Substitutions in a nanobody designed against an oxidoreductase FAD/NAD(P)-binding domain

The target is an oxidoreductase FAD/NAD(P)-binding domain-containing protein from Cryobacterium sp. TMS1-20-1, and the binder is a 117-residue nanobody. Every structure and every effect on binding described here comes from computation, not measurement.

Target sequence: MFTENARTSPRVVLIAAGIGVAPIRSLLETVSFAPGHATVLLRSHSVGDTYLVDELTDLCRLRGAQLRVIAGKRPKGVSTWLPADAAKAGITLKKIVPELTSSDIYICGPRPWTDAVVRDARSGGVPKKQIHYERFDW

Starting design: QVQLQESGGGLVQPGGSLRLSCAASGSTVSGNSVGWYRQAPGKQREPVAISFISGFVFYAEPVKGRFTISRDNAQNKVYLQMNSLKPEDTAVYYCWLRDEATGRKSWGQGTQVTVSS

Numbering runs sequentially along each chain, without an antibody scheme. The starting design meets the target mainly through CDR2. Binder F52, F56 and F58 lie against a largely nonpolar patch that includes target I70, A86, A89, I91 and I96, while binder I53 and S54 hydrogen-bond to target D85. Binder Y59, E61 and K64 gather around target R68, with E61 forming a salt bridge, and R98 in CDR3 sits near target K88. Each mutant is compared with the working design, the best so far.

The first mutant combines F52→R and G55→E. Binder F52 rests on target D85, A86, A89 and I91, and G55 grazes V47 and A71. The result is a large predicted loss, with no reliable placement on the target. Burying arginine on a mostly nonpolar surface may be costly, as may replacing a flexible loop glycine, but the two effects cannot be separated.

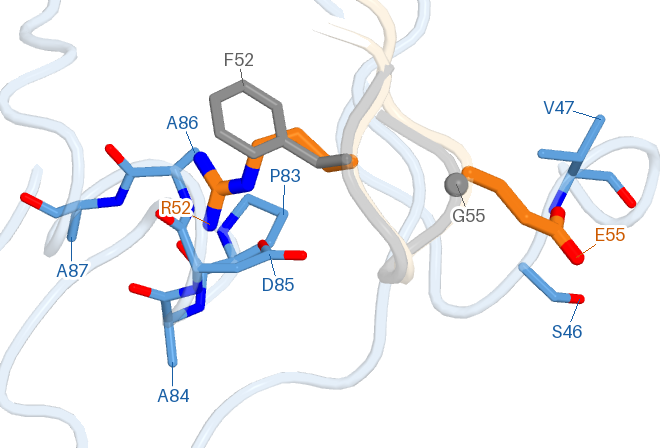
F52→R and G55→E overlaid on the earlier pose near target V47, D85 and A86, with old side chains gray, new ones orange and target residues blue. Each close-up shows one of several predicted models, with close polar atoms joined by dashes; some don't hold up in repeat predictions, and the text doesn't count them.

Next come S54→D and Y59→I. Binder S54 touches target P83 and hydrogen-bonds to D85 through both backbone and side chain, while the Y59 backbone bonds to target R68. Computed binding goes down sharply, and the pose becomes uncertain. Aspartate would swap a hydrogen-bond donor for a negative charge beside D85, a plausible cause, though I59 may contribute.

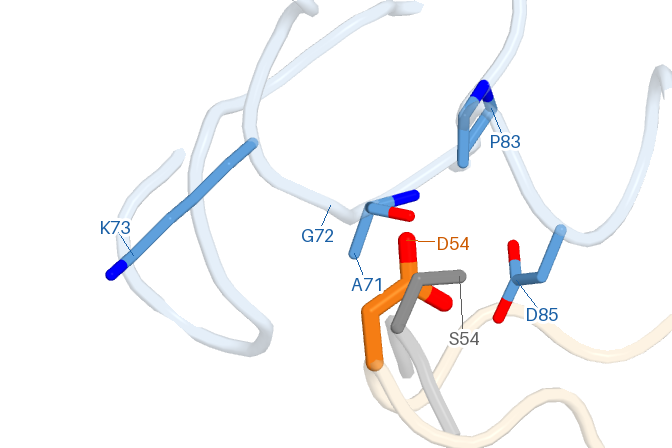
S54→D overlaid on the earlier pose, with target K73, P83 and D85.

I53→K is paired with V57→I. Binder I53 reaches target D85 through its backbone, and V57 has no stable contact. This mutant scores above the starting design and becomes the working design. K53 keeps the backbone bond and I57 gains no lasting contact, so the contacts do not explain the gain. A positive charge near D85 or better support for the loop could be responsible.

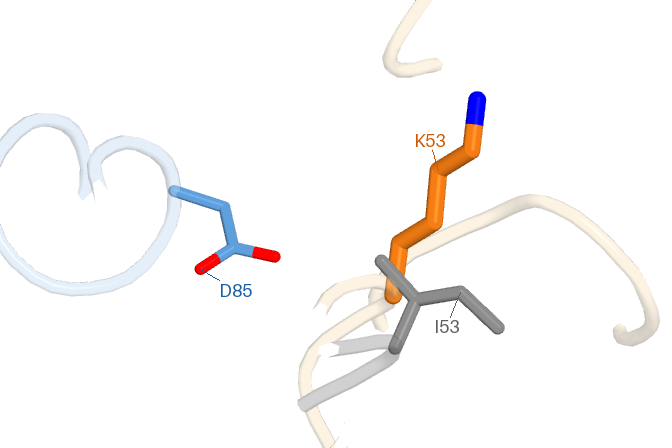
I53→K beside target D85.

F52→L and F56→R replace the binder ring lying on target D85, A86, A89 and I91 and the one covering I70 and A86. Together they are predicted to weaken binding greatly, and no dependable pose emerges. Leucine stays hydrophobic but offers less surface, while arginine brings charge onto nonpolar residues. Either could undo the fit.

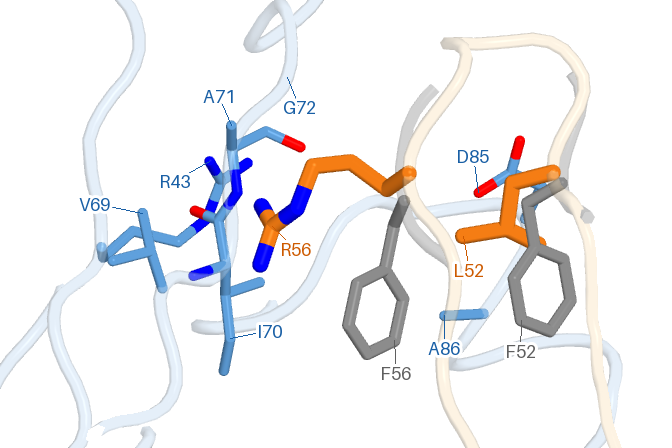
F52→L and F56→R overlaid on the earlier pose, near target I70, D85 and A86.

The next mutant carries S33→G and F58→Y. Binder S33, in CDR1, only brushes target D85, whereas F58 lies against I91, K95 and I96. It scores far below the working design and cannot be placed with confidence. One substitution removes a hydroxyl and loosens the backbone, the other adds a hydroxyl to a ring, and this pair alone cannot show which matters.

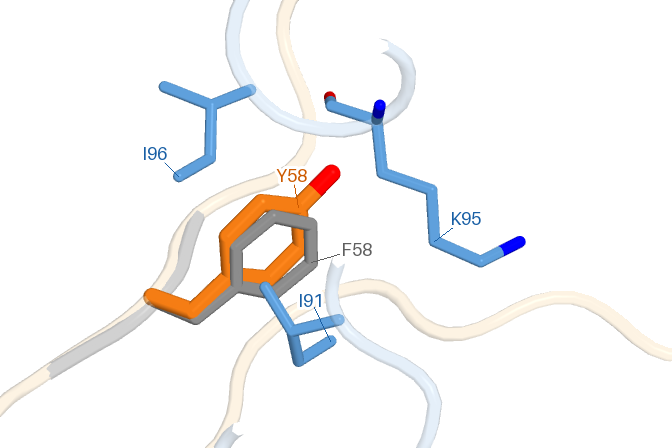
F58→Y overlaid on the earlier pose, with target I91, K95 and I96.

A101→R alters a CDR3 position with no regular contact with the target. Computed binding is essentially unchanged, and the substitution is not kept. The arginine finds no steady partner either, probably because it sits too far from the target.

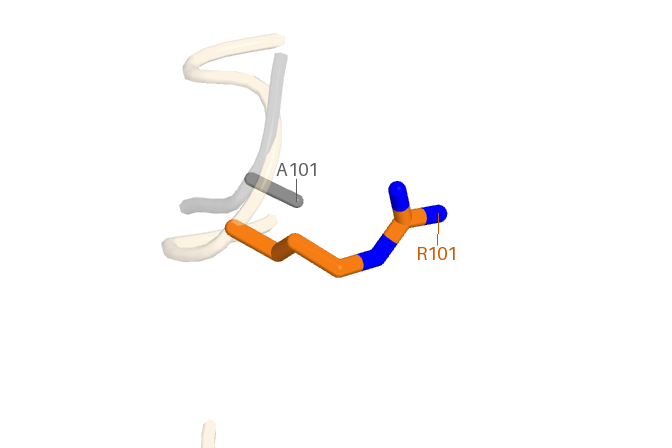
A101→R, with no target residue close enough to be drawn.

F56→Q, made alone, replaces the binder ring over target I70 and A86. It brings a large predicted loss and leaves the pose unresolved. With nothing else changed, the loss belongs to position 56. A polar amide is likely a poor replacement for a broad, flat hydrophobic surface here.

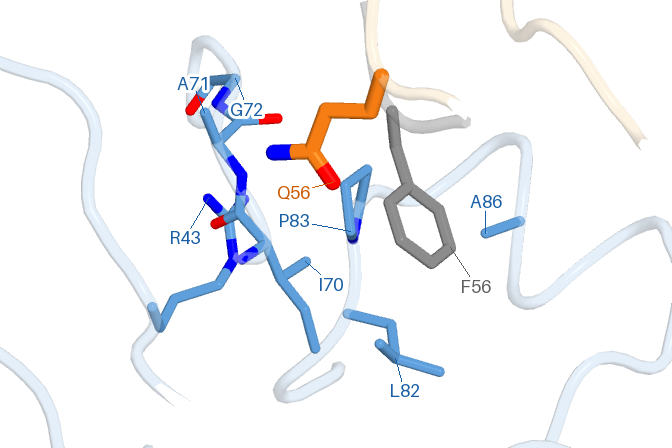
F56→Q overlaid on the earlier pose, near target I70, P83 and A86.

S33→T adds a methyl group to the binder serine that lightly contacts target D85. Computed binding falls steeply, and there is no trustworthy pose. So faint a contact does not explain so large an effect. Serine's particular size and backbone preferences may help position the neighbouring CDR2, leaving little room for a branched side chain.

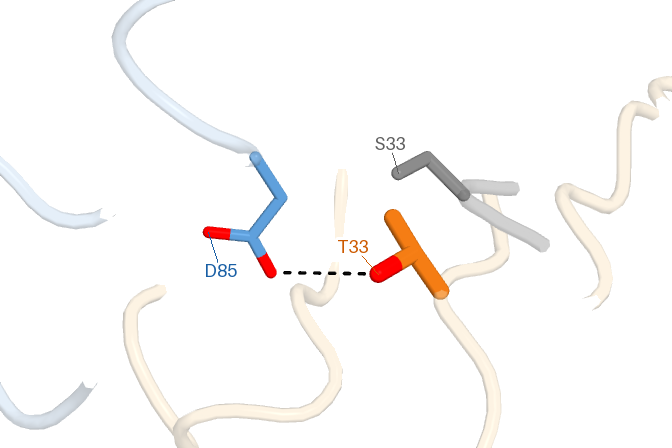
S33→T beside target D85.

S33→K and S54→R put long, positive side chains in place of two binder serines, one at the edge of target D85 and one hydrogen-bonded to it. The mutant scores far below the working design, with no settled position on the target. Charge complementarity with D85 is apparently not enough, perhaps because neither side chain fits where a serine did.

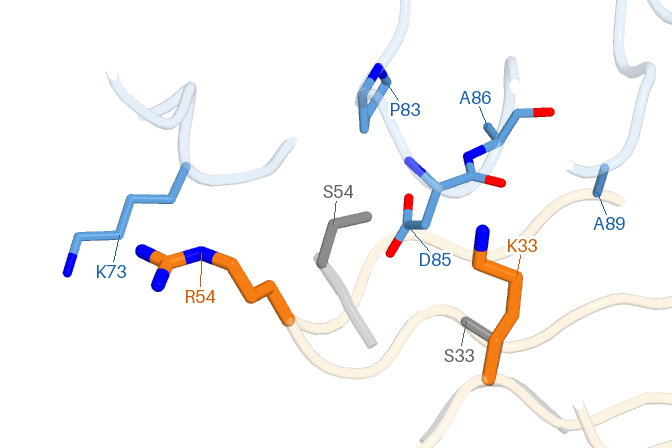
S33→K and S54→R overlaid on the earlier pose, near target K73, P83 and D85.

S54→R now appears with F58→Y, changing the binder serine at target P83 and D85 and the ring at I91, K95 and I96. The prediction is a large loss, again without a credible pose. Arginine would give up the short hydroxyl bond to D85 and might crowd P83, but the tyrosine's share is not separated here.

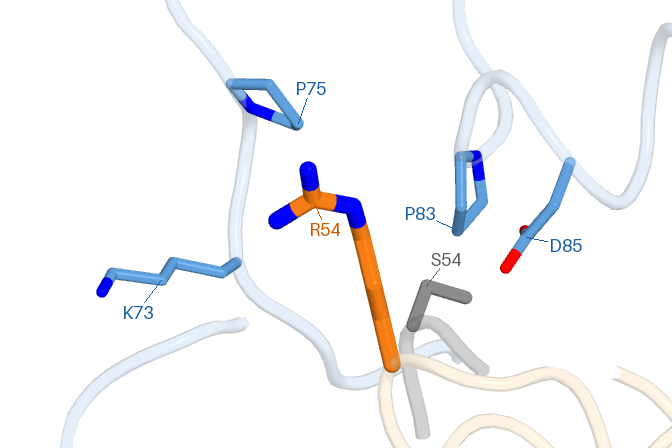
S54→R overlaid on the earlier pose, with target K73, P75, P83 and D85.

F58→Y is then made alone, adding a hydroxyl to the ring that meets target I91, K95 and I96. It scores level with the working design and is not carried forward. Y58 still touches I91 and K95, though no longer I96. Since tyrosine is tolerated by itself, S33→G and S54→R become the likelier causes of the losses in its earlier pairings.

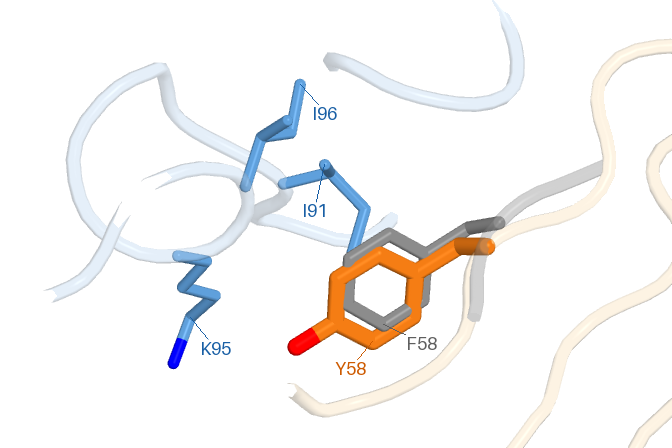
F58→Y with target I91, K95 and I96.

D99→N and K105→E change two CDR3 residues, neither in steady contact with the target. The pair is predicted to strengthen binding, and both enter the working design. The new residues also stay clear of the target, but binder E100 now touches target D85. A shift in the CDR3 loop is a possible reason, although contact between two acidic residues is not an obvious benefit, and neither substitution can be credited alone.

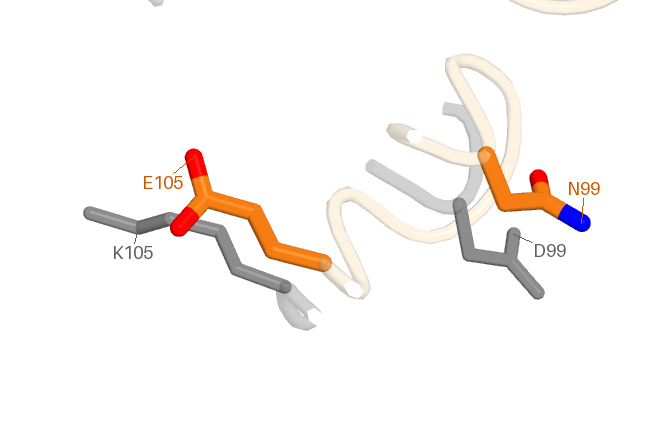
D99→N and K105→E, with no target residue near enough to be drawn.

G55→I and F56→I place isoleucines where binder G55 skims target A71 and F56 covers I70 and A86. Computed binding drops a long way, and the pose is no longer well defined. Isoleucine preserves hydrophobicity at 56 but not the ring's shape, and at 55 it may strain a turn suited to glycine.

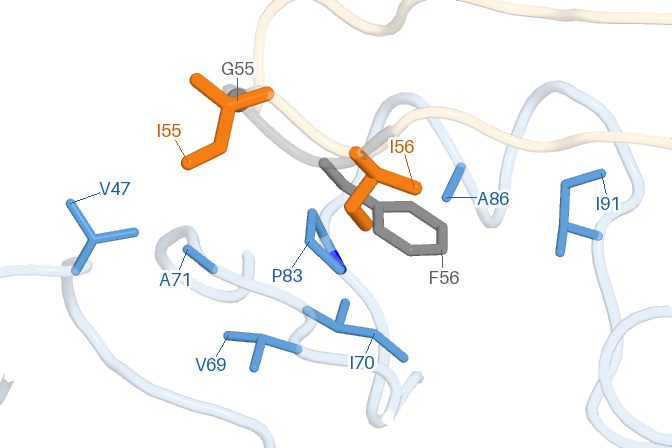
G55→I and F56→I, near target V47, I70, A71 and A86.

S54→V and F56→V replace the binder serine bonded to target D85 and the ring on I70 and A86. A large predicted loss follows, with no convincing placement. Valine cannot make the side-chain hydrogen bond at 54 and would cover less surface at 56. Both explanations agree with the other mutants at these positions.

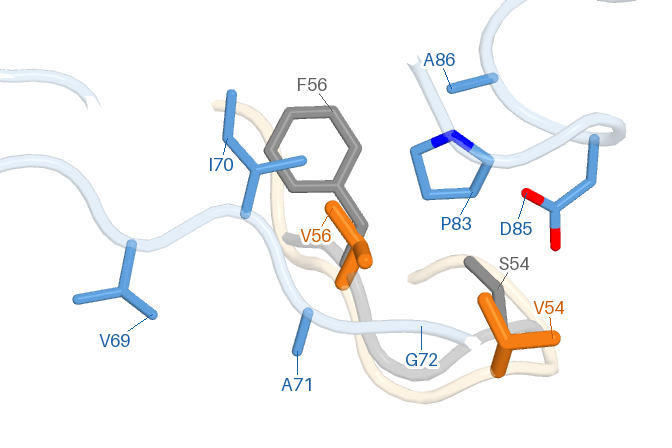
S54→V and F56→V overlaid on the earlier pose, near target I70, P83, D85 and A86.

I50→Y enlarges a CDR2 residue that only just reaches target I91. Computed binding goes up, and the tyrosine joins the working design. Y50 lies against target A89 and I91. Binder F56 also gains contact with I91 and I96, and the I57 backbone hydrogen-bonds to R68, while binder K64 and R98 stop resting on target R68 and K88, respectively. The larger ring probably fills spare room and settles CDR2 more closely onto the nonpolar patch.

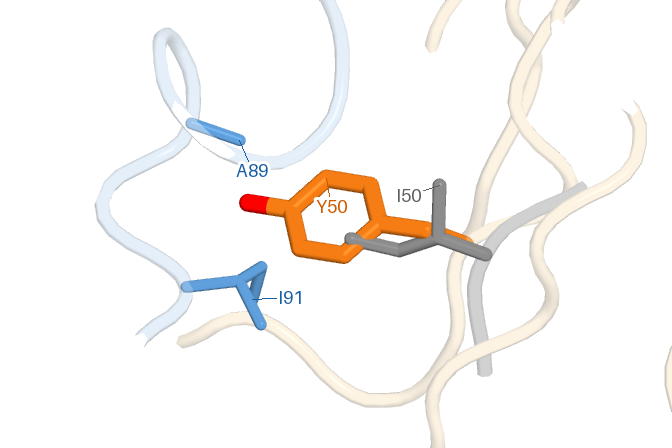
I50→Y with target A89 and I91.

S33→K is combined with F58→Y, at the binder serine that grazes target D85 and the ring now touching I91 and K95. This mutant scores far below the working design and has no reliable pose. Lysine is the likelier cause, since every mutant at 33 shows a predicted loss and Y58 alone was neutral, albeit before Y50 was present.

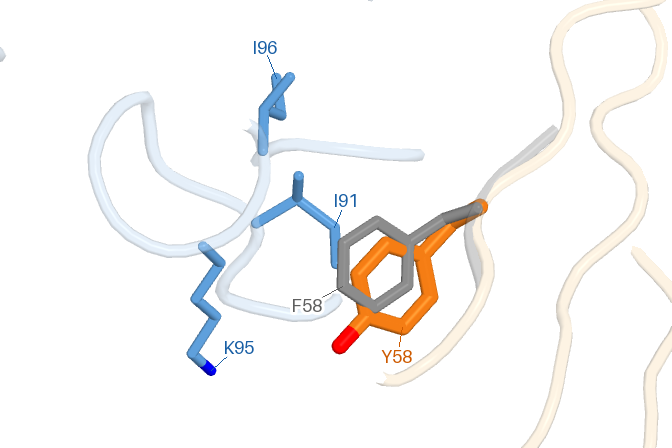
F58→Y overlaid on the earlier pose, with target I91, K95 and I96.

The best design overall is the one reached with I50→Y, which also carries I53→K, V57→I, D99→N and K105→E. It scores far above the starting design, and its predicted interface is moderately confident.

Final design: QVQLQESGGGLVQPGGSLRLSCAASGSTVSGNSVGWYRQAPGKQREPVAYSFKSGFIFYAEPVKGRFTISRDNAQNKVYLQMNSLKPEDTAVYYCWLRNEATGRESWGQGTQVTVSS

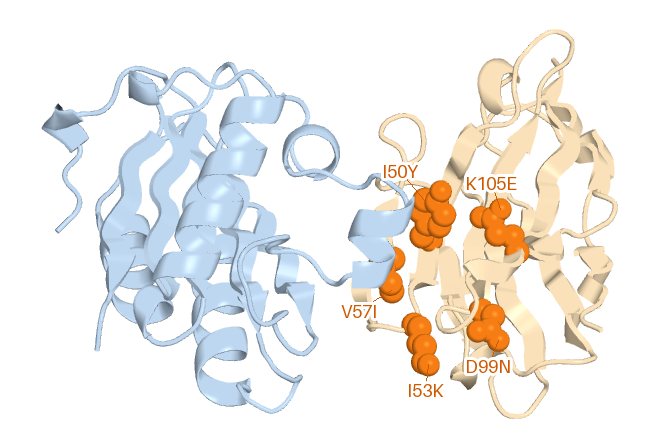
The whole final complex, with the target pale blue, the binder pale orange and side chains that differ from the start as orange spheres.

The predictions favor a cluster of CDR2 aromatics over target I70, A86, A89, I91 and I96. Binder F56 has the clearest support, since glutamine alone causes a large predicted loss and no paired replacement holds up. Tyrosine at 50 extends the cluster, and position 58 accepts either phenylalanine or tyrosine. F52 is best retained, although it was only changed in pairs.

Target D85 is the polar anchor, held by the K53 backbone and by S54, where a small hydrogen-bond donor appears to fit best. In the final model, the I57 backbone bonds to target R68. From CDR3, R98 bonds to the D85 backbone and E100 forms a salt bridge with target K88, though neither was varied. The pairs K53 with I57 and N99 with E105 are favored for reasons the contacts leave unclear.

The predictions argue against charged, polar or smaller side chains in place of F52 and F56, and against acidic, bulky or nonpolar ones at 54. They also favor keeping S33 and, on evidence from pairs only, G55. Both hardly touch the target, yet every mutant that changes either shows a large predicted loss.